# Side-chain chemistry at the interface of a minibinder and YbeY

A binder for this site on endoribonuclease YbeY from Nitrospirota has to reconcile different kinds of chemistry. Aromatic and aliphatic side chains offer a surface to bury, but they lie among charged residues and backbone groups whose hydrogen bonds to water must be replaced if they are covered. Both the structures and the effects described here come from computational prediction, not from measurement.

Target sequence: MKVLIQNRQKPTKLNLQKIKRDSAALLRLLGLKDAELSLLLVDDGRMKELNHKYRGIDRATDVLSFPQIQNKIQDTRFRIQDKKNRASCIVHRASLASLVLGDVVINLQAVKRQAPEHGLSFNEELRWLLVHGVLHLIGYDHERSKYAERKMRSKEKELRGYLGRSKN

Starting binder, 67 residues: EIVIITEEQLQQEIEYFDRRARKSKDSKKLAAKFKELLNAFRAWKKNRSSVGLIRLLFEFEELAEKA

Predicted complex (target, then binder):
């Protein structure tokens, strides 16, 4: 597995080794031992720019996930059949030698603000957003239905519990 | 929130960085990063696979800021 971290902010002091270990542990817990994750750590200003550019929303948010799931394993048994107005889209299977999940962008100033609101430490809140962002990369979607929301939240709680036992 | 980058958005980013690479004093490093970005975009178009396109955009911006 490969966890690539870019720290593109200065206001928040970080333990980058802990973040890398938590990310690697998360990927192992998900059975993604051959996966590549890109993790980008930003501030409010950069997150506002990304959110505006790609979602048209002129405000910072806490996490954005940029999945590359058109060729991902979670939907490899599914073939899109769409004829007429539904052009046939044949999804090319990517090589299984390396699985690129995509990018997770986390706003550390939002982590700093949200942690006390949730009764969490900074590291606990950051871990929660990391779990949330990665679950989005692999196809969890809390906006589709109440069932999907509960399924994602249940998985988040499970993963956060396991990661919370890995002290440093 | 989930963001699906469209082909139009990728094309706009490539055109923007191409213009910046042509104007930079450190154009060799930017040209190399631009080629890497272009190769990633071509791979995305051909196979719908990615190599962390946002990561590459951030690396290009970092080089451009230092140039």
């Amino acid at each position: 597995m490969k966890v690539l971290i870019q720290n593109r902010q200065k206001p928040t002091k970080l333990n980058l080794q802990k973040i890398k270990r938590d990310s690697a542990a998360l990927l192992r817990l998900l059975g993604l031992k051959d996966a590549e994750l890109s993790l980008l750590l930003v501030d409010d200003g950069r997150m506002k720019e990304l959110n505006h550019k790609y979602r048209g929303i002129d405000r910072a948010t806490d996490v954005l996930s940029f999945p590359q799931i058109q060729n991902k394993i979670q939907d490899t048994r599914f073939r899109i059949q769409d004829k007429k107005n539904r052009a046939s889209c044949i999804v090319h299977r990517a090589s299984l030698a390396s699985l690129v999940l995509g990018d997770v962008v986390i706003n550390l100033q939002a982590v700093k603000r949200q942690a006390p609101e949730h009764g969490l430490s900074f590291n606990e809140e950051l871990r929660w957003l990391l779990v949330h962002g990665v679950l989005h990369l692999i196809g969890y979607d809390h906006e589709r239905s109440k069932y999907a929301e509960r399924k994602m939240r249940s998985k988040e709680k499970e993963l956060r519990g396991y990661l919370g036992r890995s002290k440093n | 929130e989930i963001v699906i980058i469209t082909e139009e958005q990728l094309q706009q980013e490539i055109e923007y960085f191409d213009r910046r690479a042509r104007k930079s004093k450190d154009s060799k490093k930017l040209a190399a990063k631009f080629k890497e970005l272009l190769n990633a975009f071509r791979a995305w178009k051909k196979n719908r696979s990615s190599v962390g396109l946002i990561r590459l955009l951030f690396e290009f911006e970092e080089l451009a800021e230092k140039a």

At the outset, the binder's N-terminal segment pairs backbone to backbone with target Val63 and Ser65. Its third helix places Ile54 against target Leu40, Tyr54, Phe66 and Asp103, and Phe58 against target Arg8, Leu40, Val42, Arg46 and Leu50. Each step mutates the template, meaning the best design so far, and is compared with it. All mutated positions belong to the binder.

## Step 1: isoleucine 54 to methionine

This mutation pushes predicted binding sharply downward. The branched isoleucine fits against a largely hydrophobic patch, which the longer, more flexible methionine may fill less securely in this background. The variant has no reliable docked structure in which to check that idea.

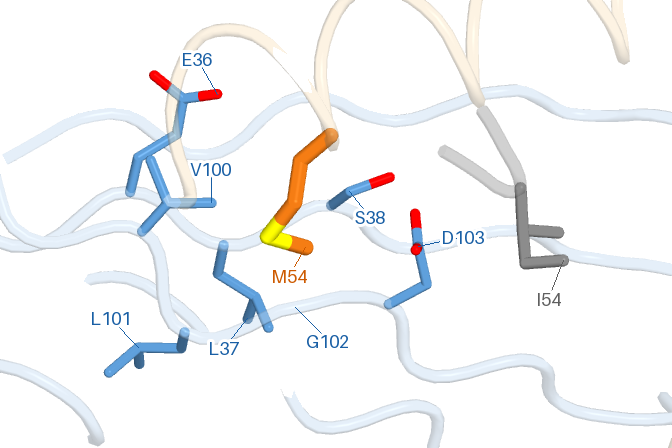
Isoleucine 54 to methionine, overlaid on the template's pose near target Ser38, Val100 and Asp103, with the old side chain gray, the new one orange and target residues blue. Each close-up shows one of several predicted models, with close polar atoms joined by dashes; the discussion ignores those that don't recur across predictions.

## Step 2: isoleucine 2 to tyrosine, isoleucine 4 to asparagine, isoleucine 54 to tryptophan, phenylalanine 58 to glutamine

Carrying these mutations, the design is probably a much weaker binder than the template. Both isoleucines that touch target Pro67 are replaced, while the third helix gains bulk at 54 and loses its aromatic ring at 58. No credible complex emerges, and the causes cannot be separated.

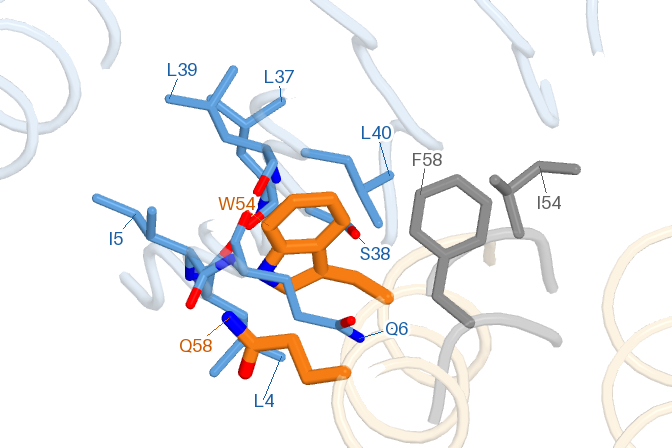
Isoleucine 54 to tryptophan and phenylalanine 58 to glutamine, overlaid on the template's pose near target Gln6, Ser38 and Leu40.

## Step 3: isoleucine 2 to threonine, lysine 23 to glutamate, serine 50 to glycine, isoleucine 54 to methionine

This variant shows essentially unchanged predicted binding. Binder Thr2 still rests on target Pro67 and now hydrogen-bonds to His136. Position 23 stays off the interface, and Gly50 gives up the serine's contact with target Gln68. Binder Met54 keeps all the isoleucine's partners, so methionine's effect appears to depend on its surroundings. The starting design remains the template.

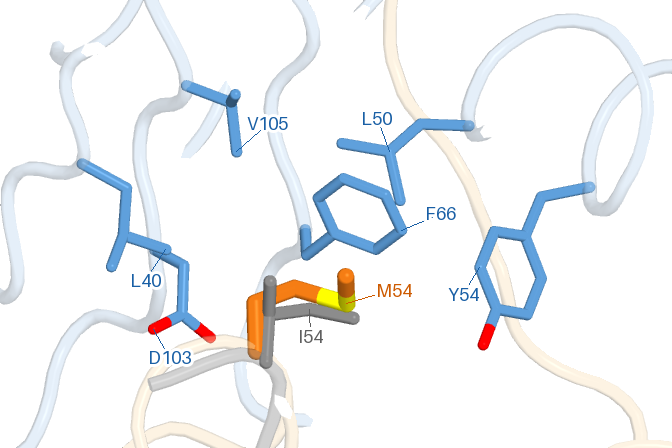
Isoleucine 54 to methionine, with target Leu40, Tyr54, Phe66 and Asp103.

## Step 4: glutamate 13 to aspartate, asparagine 47 to aspartate, serine 50 to threonine, arginine 55 to alanine

Together, these mutations lower predicted binding. In the template, binder Glu13 forms a salt bridge with target Lys53, which a shorter aspartate might struggle to reach. Binder Ser50 touches target Gln68, and binder Arg55 lies on target Leu4 and Gln6. With the variant's placement uncertain, no single mutation can be blamed.

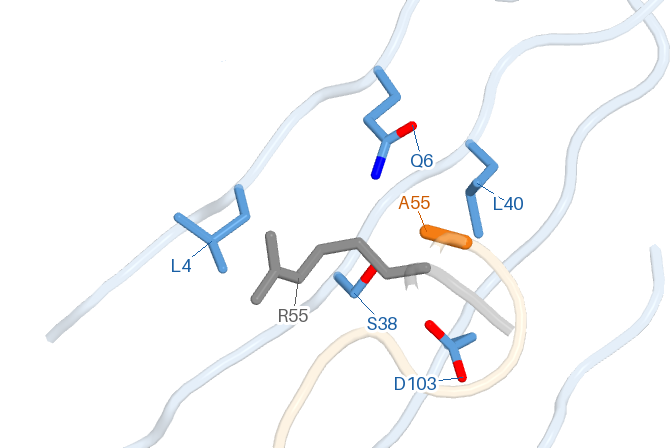
Arginine 55 to alanine, with target Leu4, Gln6 and Asp103.

## Step 5: glutamate 1 to aspartate, glutamate 13 to arginine, arginine 55 to lysine, glutamate 61 to threonine

With this set, the binder is expected to be far weaker than the template, and it finds no dependable pose. Binder Glu13 and Glu61 normally pair with target Lys53 and Arg46. Reversing one charge and removing the other plausibly costs both salt bridges, though the two conservative mutations may also contribute.

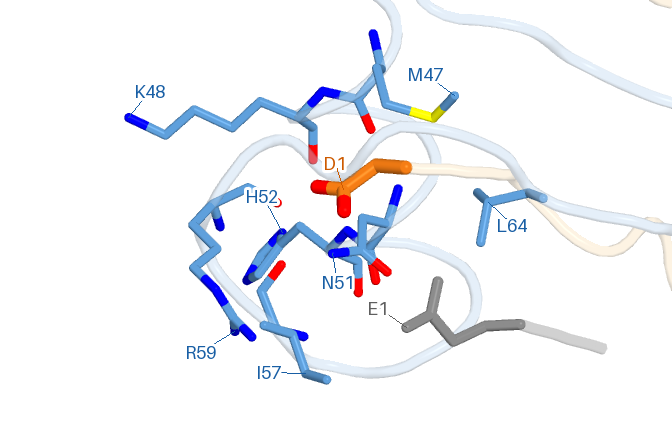
Glutamate 1 to aspartate, overlaid on the template's pose near target Asn51, Arg59 and Leu64.

## Step 6: serine 50 to isoleucine

The isoleucine variant shows greatly reduced binding in the model and cannot be placed with confidence. Binder Ser50 sits in the loop before the third helix, against target Gln68. A bulky, branched side chain may crowd that polar neighbour or distort the loop.

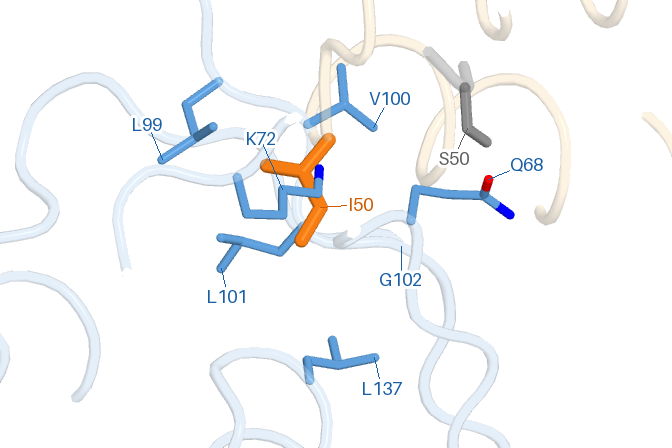
Serine 50 to isoleucine, overlaid on the template's pose near target Gln68, Leu99 and Val100.

## Step 7: isoleucine 54 to tyrosine

Tyrosine here drives predicted binding steeply down, leaving no well-defined complex. A rigid ring with a polar hydroxyl is probably a poor match for the space that isoleucine occupies among target Leu40, Tyr54 and Phe66.

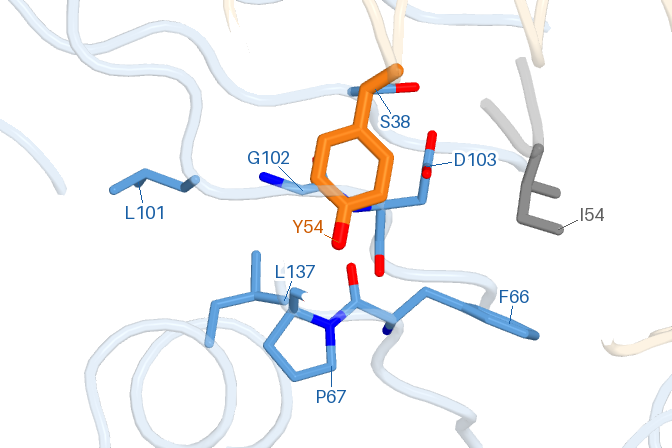
Isoleucine 54 to tyrosine, overlaid on the template's pose near target Phe66, Pro67 and Asp103.

## Step 8: glutamate 65 to arginine

Carrying arginine 65, the design probably binds much more weakly than the template. Binder Glu65 only grazes target Arg46, but the mutation brings positive charge toward a region that also holds target Arg8. Repulsion is a reasonable inference, although no trustworthy pose supports it.

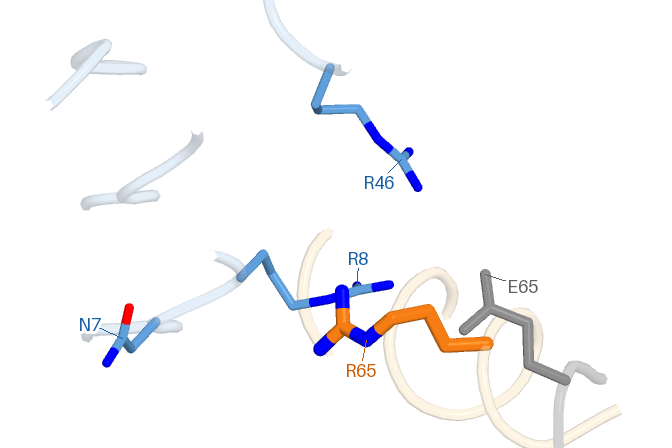
Glutamate 65 to arginine, overlaid on the template's pose near target Arg8 and Arg46.

## Step 9: glutamate 1 to glycine, isoleucine 4 to arginine, lysine 28 to proline, arginine 55 to alanine

This variant shows improved predicted binding and becomes the template. Binder Gly1 keeps the backbone hydrogen bonds to target Val63 and Ser65 while shedding a negative charge close to target Asp62, which may relieve repulsion. Binder Arg4 still lies on target Pro67, and Pro28 is off the interface.

Binder Ala55 loses the arginine's contacts with target Leu4 and Gln6 but retains its backbone bond to Asp103, so the long side chain seems dispensable. Binder Trp44 also gains contact with target Gln68. The credit belongs to the set as a whole.

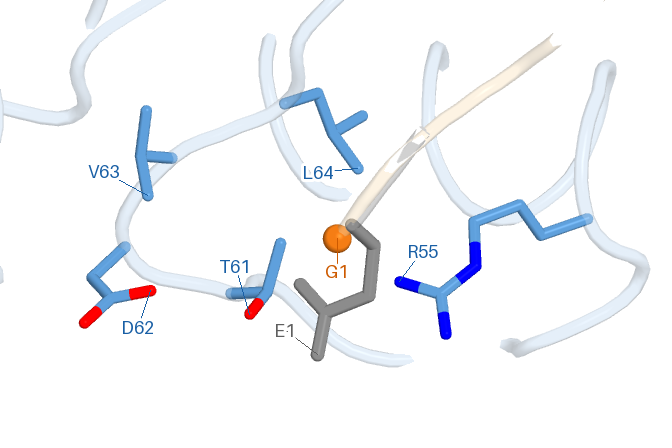
Glutamate 1 to glycine, with target Arg55, Asp62 and Val63.

## Step 10: glycine 1 to glutamine, aspartate 26 to alanine, lysine 45 to isoleucine, leucine 53 to proline

These mutations move predicted binding downward and leave the docking uncertain. Binder Gly1 and Leu53 both hydrogen-bond through the backbone, the latter to target Asp103, and proline has no amide hydrogen to donate. Positions 26 and 45 make no lasting target contact. Which mutation matters is unresolved.

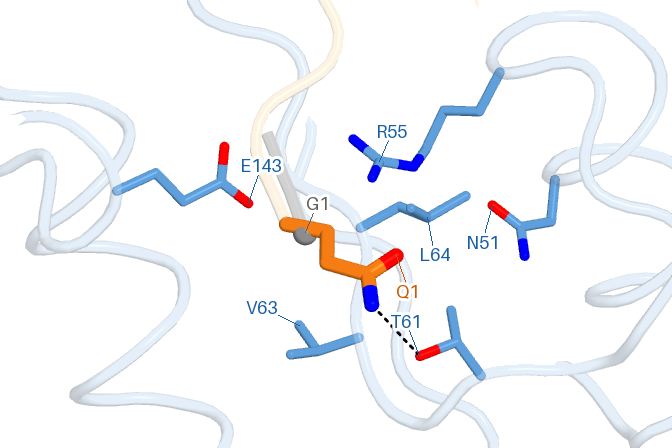
Glycine 1 to glutamine, with target Arg55, Val63 and Leu64.

## Step 11: lysine 45 to serine

With serine 45, the binder is predicted to be about as strong as the template, which is retained. Neither side chain at this second-helix position engages the target steadily. Binder Glu13 loses its packing against target Lys53, at no evident cost.

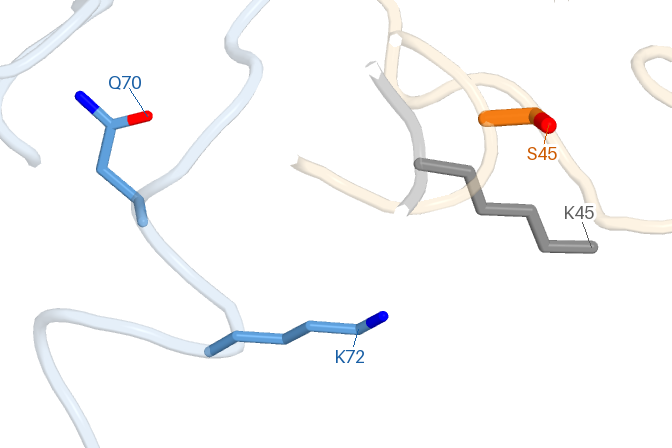
Lysine 45 to serine, with target Gln70 and Lys72.

## Step 12: glycine 1 to glutamate, glutamate 7 to methionine, glutamine 9 to phenylalanine, valine 51 to methionine

The variant shows a large loss of predicted binding, with no settled pose. Glutamate restores the charge that lay near target Asp62. The other mutations put larger hydrophobic groups where the binder only brushes target Ile69, Tyr54 and Val100, suggesting that marginal contacts need not mark pockets waiting to be filled.

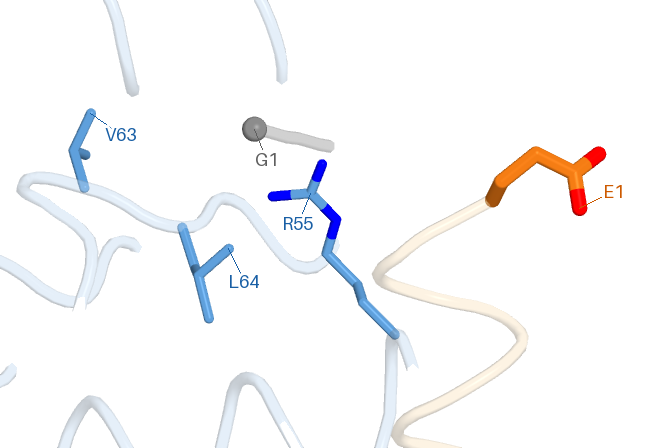
Glycine 1 to glutamate, overlaid on the template's pose near target Arg55, Val63 and Leu64.

## Step 13: isoleucine 2 to lysine, glutamate 7 to leucine, glutamine 9 to phenylalanine, glutamate 59 to isoleucine

This combination sends predicted binding far downward and yields no reliable complex. Lysine puts a charge where binder Ile2 meets target His136, and position 59 loses an acid near target Arg8. Phenylalanine 9 is shared with the previous step, which makes it suspect without isolating it.

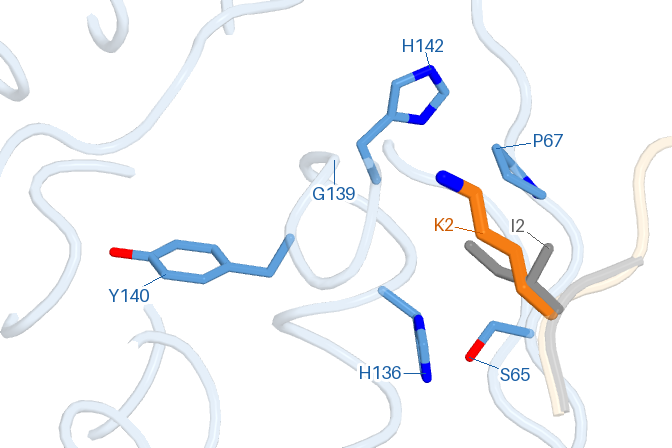
Isoleucine 2 to lysine, with target Pro67, His136 and His142.

## Step 14: glutamate 7 to proline

Carrying proline 7, the design probably binds no differently from the template, and the mutation is not kept. A faint contact with target Ile69 disappears, while binder Gln9 gains a hydrogen bond to the backbone of target Tyr54. Proline is often tolerated near the start of a helix, as here.

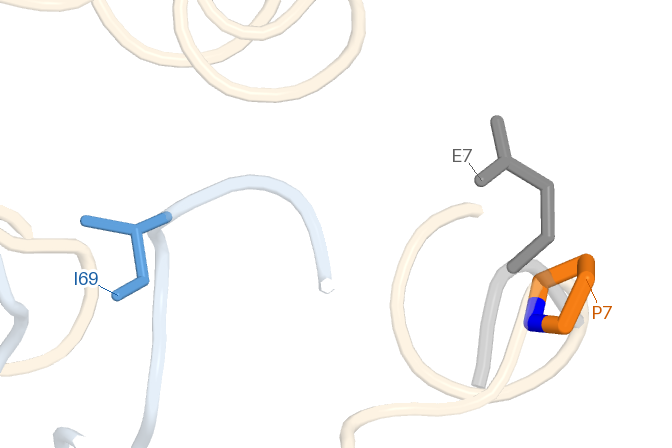
Glutamate 7 to proline, with target Ile69.

## Step 15: glutamate 7 to glycine, tryptophan 44 to valine, arginine 48 to tyrosine, leucine 53 to aspartate

This variant shows much weaker computed binding, and its position on the target is unclear. Valine cannot cover target Gln68 and Ile69 as binder Trp44 does, and aspartate 53 would put an acid next to target Asp103. Either could be costly, as could the mutations at the lightly engaged positions 7 and 48.

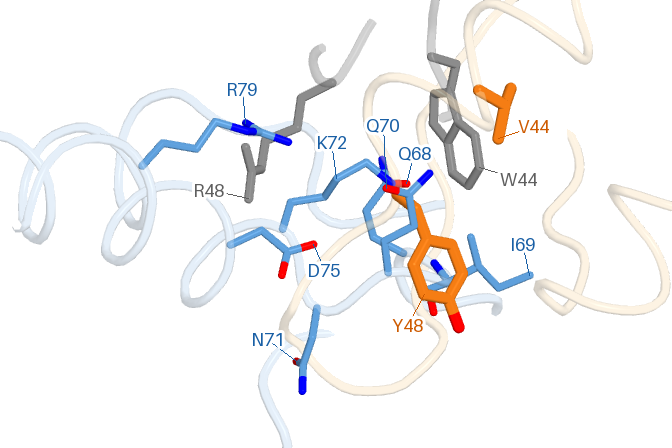
Arginine 48 to tyrosine and tryptophan 44 to valine, overlaid on the template's pose near target Gln68, Ile69 and Gln70.

## Step 16: glutamate 13 to methionine, isoleucine 54 to tyrosine, alanine 55 to asparagine, phenylalanine 58 to tyrosine

These mutations push predicted binding down. Binder Met13 loses the salt bridge to target Lys53 and the hydrogen bond to target Tyr54. The binder's new Tyr54 trades contact with target Tyr54 for Leu50, and positions 54 and 55 both lose their backbone bonds to target Asp103, although Asn55 bonds to target Ser38. Binder Tyr58 keeps target Arg8 and Arg46 but leaves Leu40 and Leu50. The third helix seems less well seated.

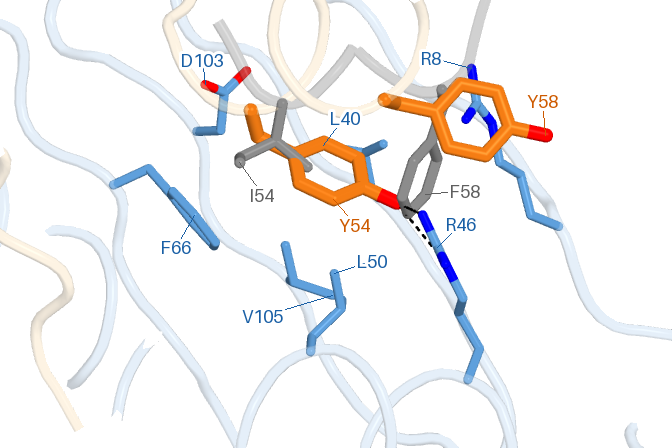
Isoleucine 54 to tyrosine and phenylalanine 58 to tyrosine, with target Arg8, Leu40, Arg46 and Phe66.

## Step 17: isoleucine 2 to threonine, glycine 52 to alanine, leucine 53 to proline, isoleucine 54 to methionine

With these mutations, the design is probably a stronger binder, and it becomes the template. Binder Thr2 again touches target Pro67 and hydrogen-bonds to His136. Binder Ala52 settles on target Gly102, and Met54 holds target Tyr54, Phe66 and Asp103, though not Leu40. Binder Glu62 now reaches target Arg8.

Binder Pro53 gives up a backbone bond to target Asp103, and binder Gly1, Glu13 and Trp44 each lose an interaction. Alanine and proline may compensate by stiffening the entry to the third helix. Proline 53 and methionine 54 both appeared in variants predicted to be weaker, so their value probably depends on context.

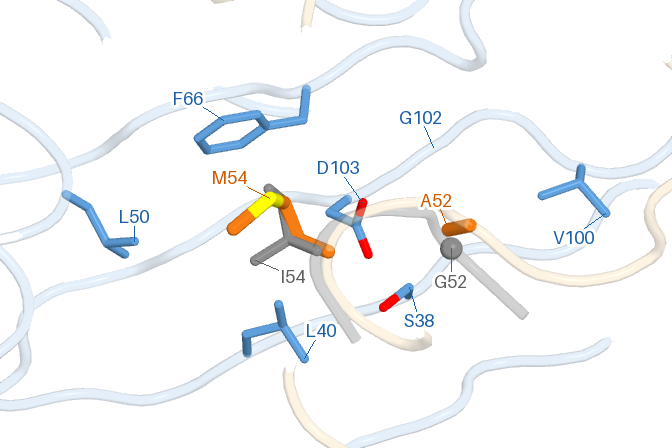
Isoleucine 54 to methionine and glycine 52 to alanine, with target Phe66, Gly102 and Asp103.

## Step 18: phenylalanine 34 to leucine

The leucine variant shows greatly improved predicted binding and is carried forward. Neither residue at this second-helix position has a steady target contact, so the effect is presumably indirect, perhaps through repacking of the binder. Binder Gly1 regains its backbone bond to target Val63, Arg48 hydrogen-bonds to target Gln68, and Ser49 pairs with the backbone of target Val100. Binder Trp44 leaves target Ile69.

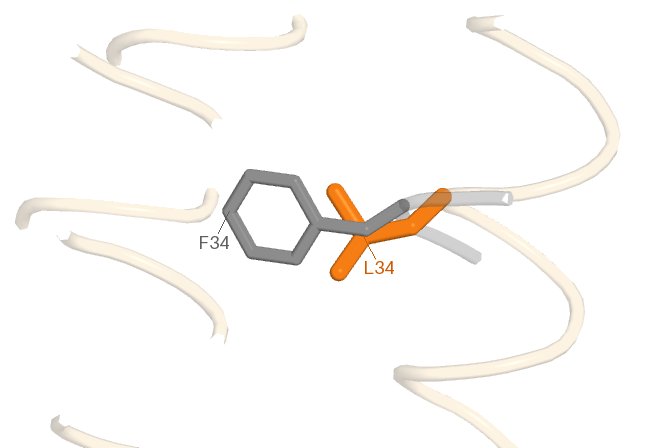
Phenylalanine 34 to leucine, with no target residue near enough to be drawn.

## Step 19: serine 50 to glycine

Glycine here pushes predicted binding sharply downward, and the template stands. Both residues merely skim target Val100, but the neighbouring bonds from binder Arg48 and Ser49 vanish, as does the packing of binder Glu13 on target Lys53. New contacts from binder Ile5 to target Phe66 and Trp44 to target Gln68 do not make up for this. Glycine may loosen the loop, which could matter more now than in step 3, whose template lacked those bonds.

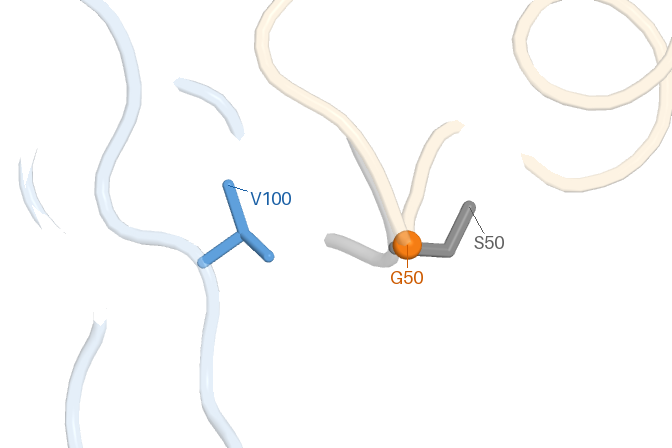
Serine 50 to glycine, with target Val100.

## The resulting design

The best design comes from step 18 and combines the mutations of steps 9, 17 and 18. It is predicted to bind far better than the starting design, with a confidently modelled interface.

Final binder: GTVRITEEQLQQEIEYFDRRARKSKDSPKLAAKLKELLNAFRAWKKNRSSVAPMALLFEFEELAEKA

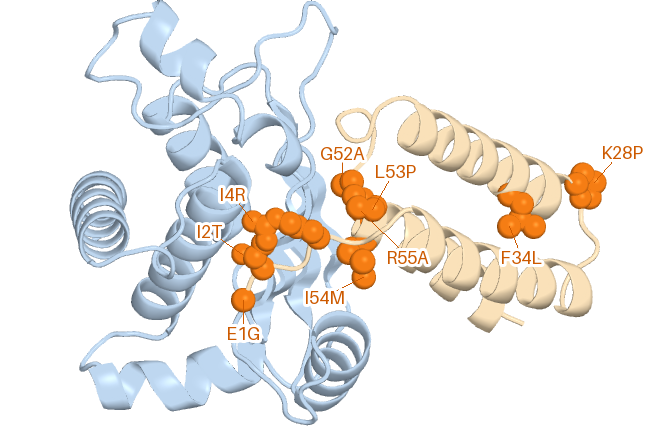
The whole final complex, with the target pale blue, the binder pale orange and side chains that differ from the start as orange spheres.

## What the target asks of a binder

The predictions favor an N-terminal segment whose backbone pairs with target Val63 and Ser65, with glycine at binder position 1, threonine at 2 against target Pro67, and Val3 and Ile5 against target Tyr54. In the third helix, they favor an aliphatic residue at 54 on target Tyr54 and Phe66 (isoleucine, or methionine with suitable neighbours) and phenylalanine at 58 on target Leu40 and Val42. Alanine suffices at 55, where the backbone bonds to target Gln6 and Asp103.

Around this core, binder glutamates 13, 61 and 62 pair with target Lys53, Arg46 and Arg8. Binder Trp44, Arg48 and Ser49 hold target Gln68 and Val100, apparently helped by serine at 50 and, from outside the interface, leucine at 34.

The predictions disfavor tyrosine at binder position 54, isoleucine or, in the final loop arrangement, glycine at 50, and arginine at 65. With less certainty, because these mutations came in groups, they also argue against removing the salt-bridging acids or adding hydrophobic bulk at the rim.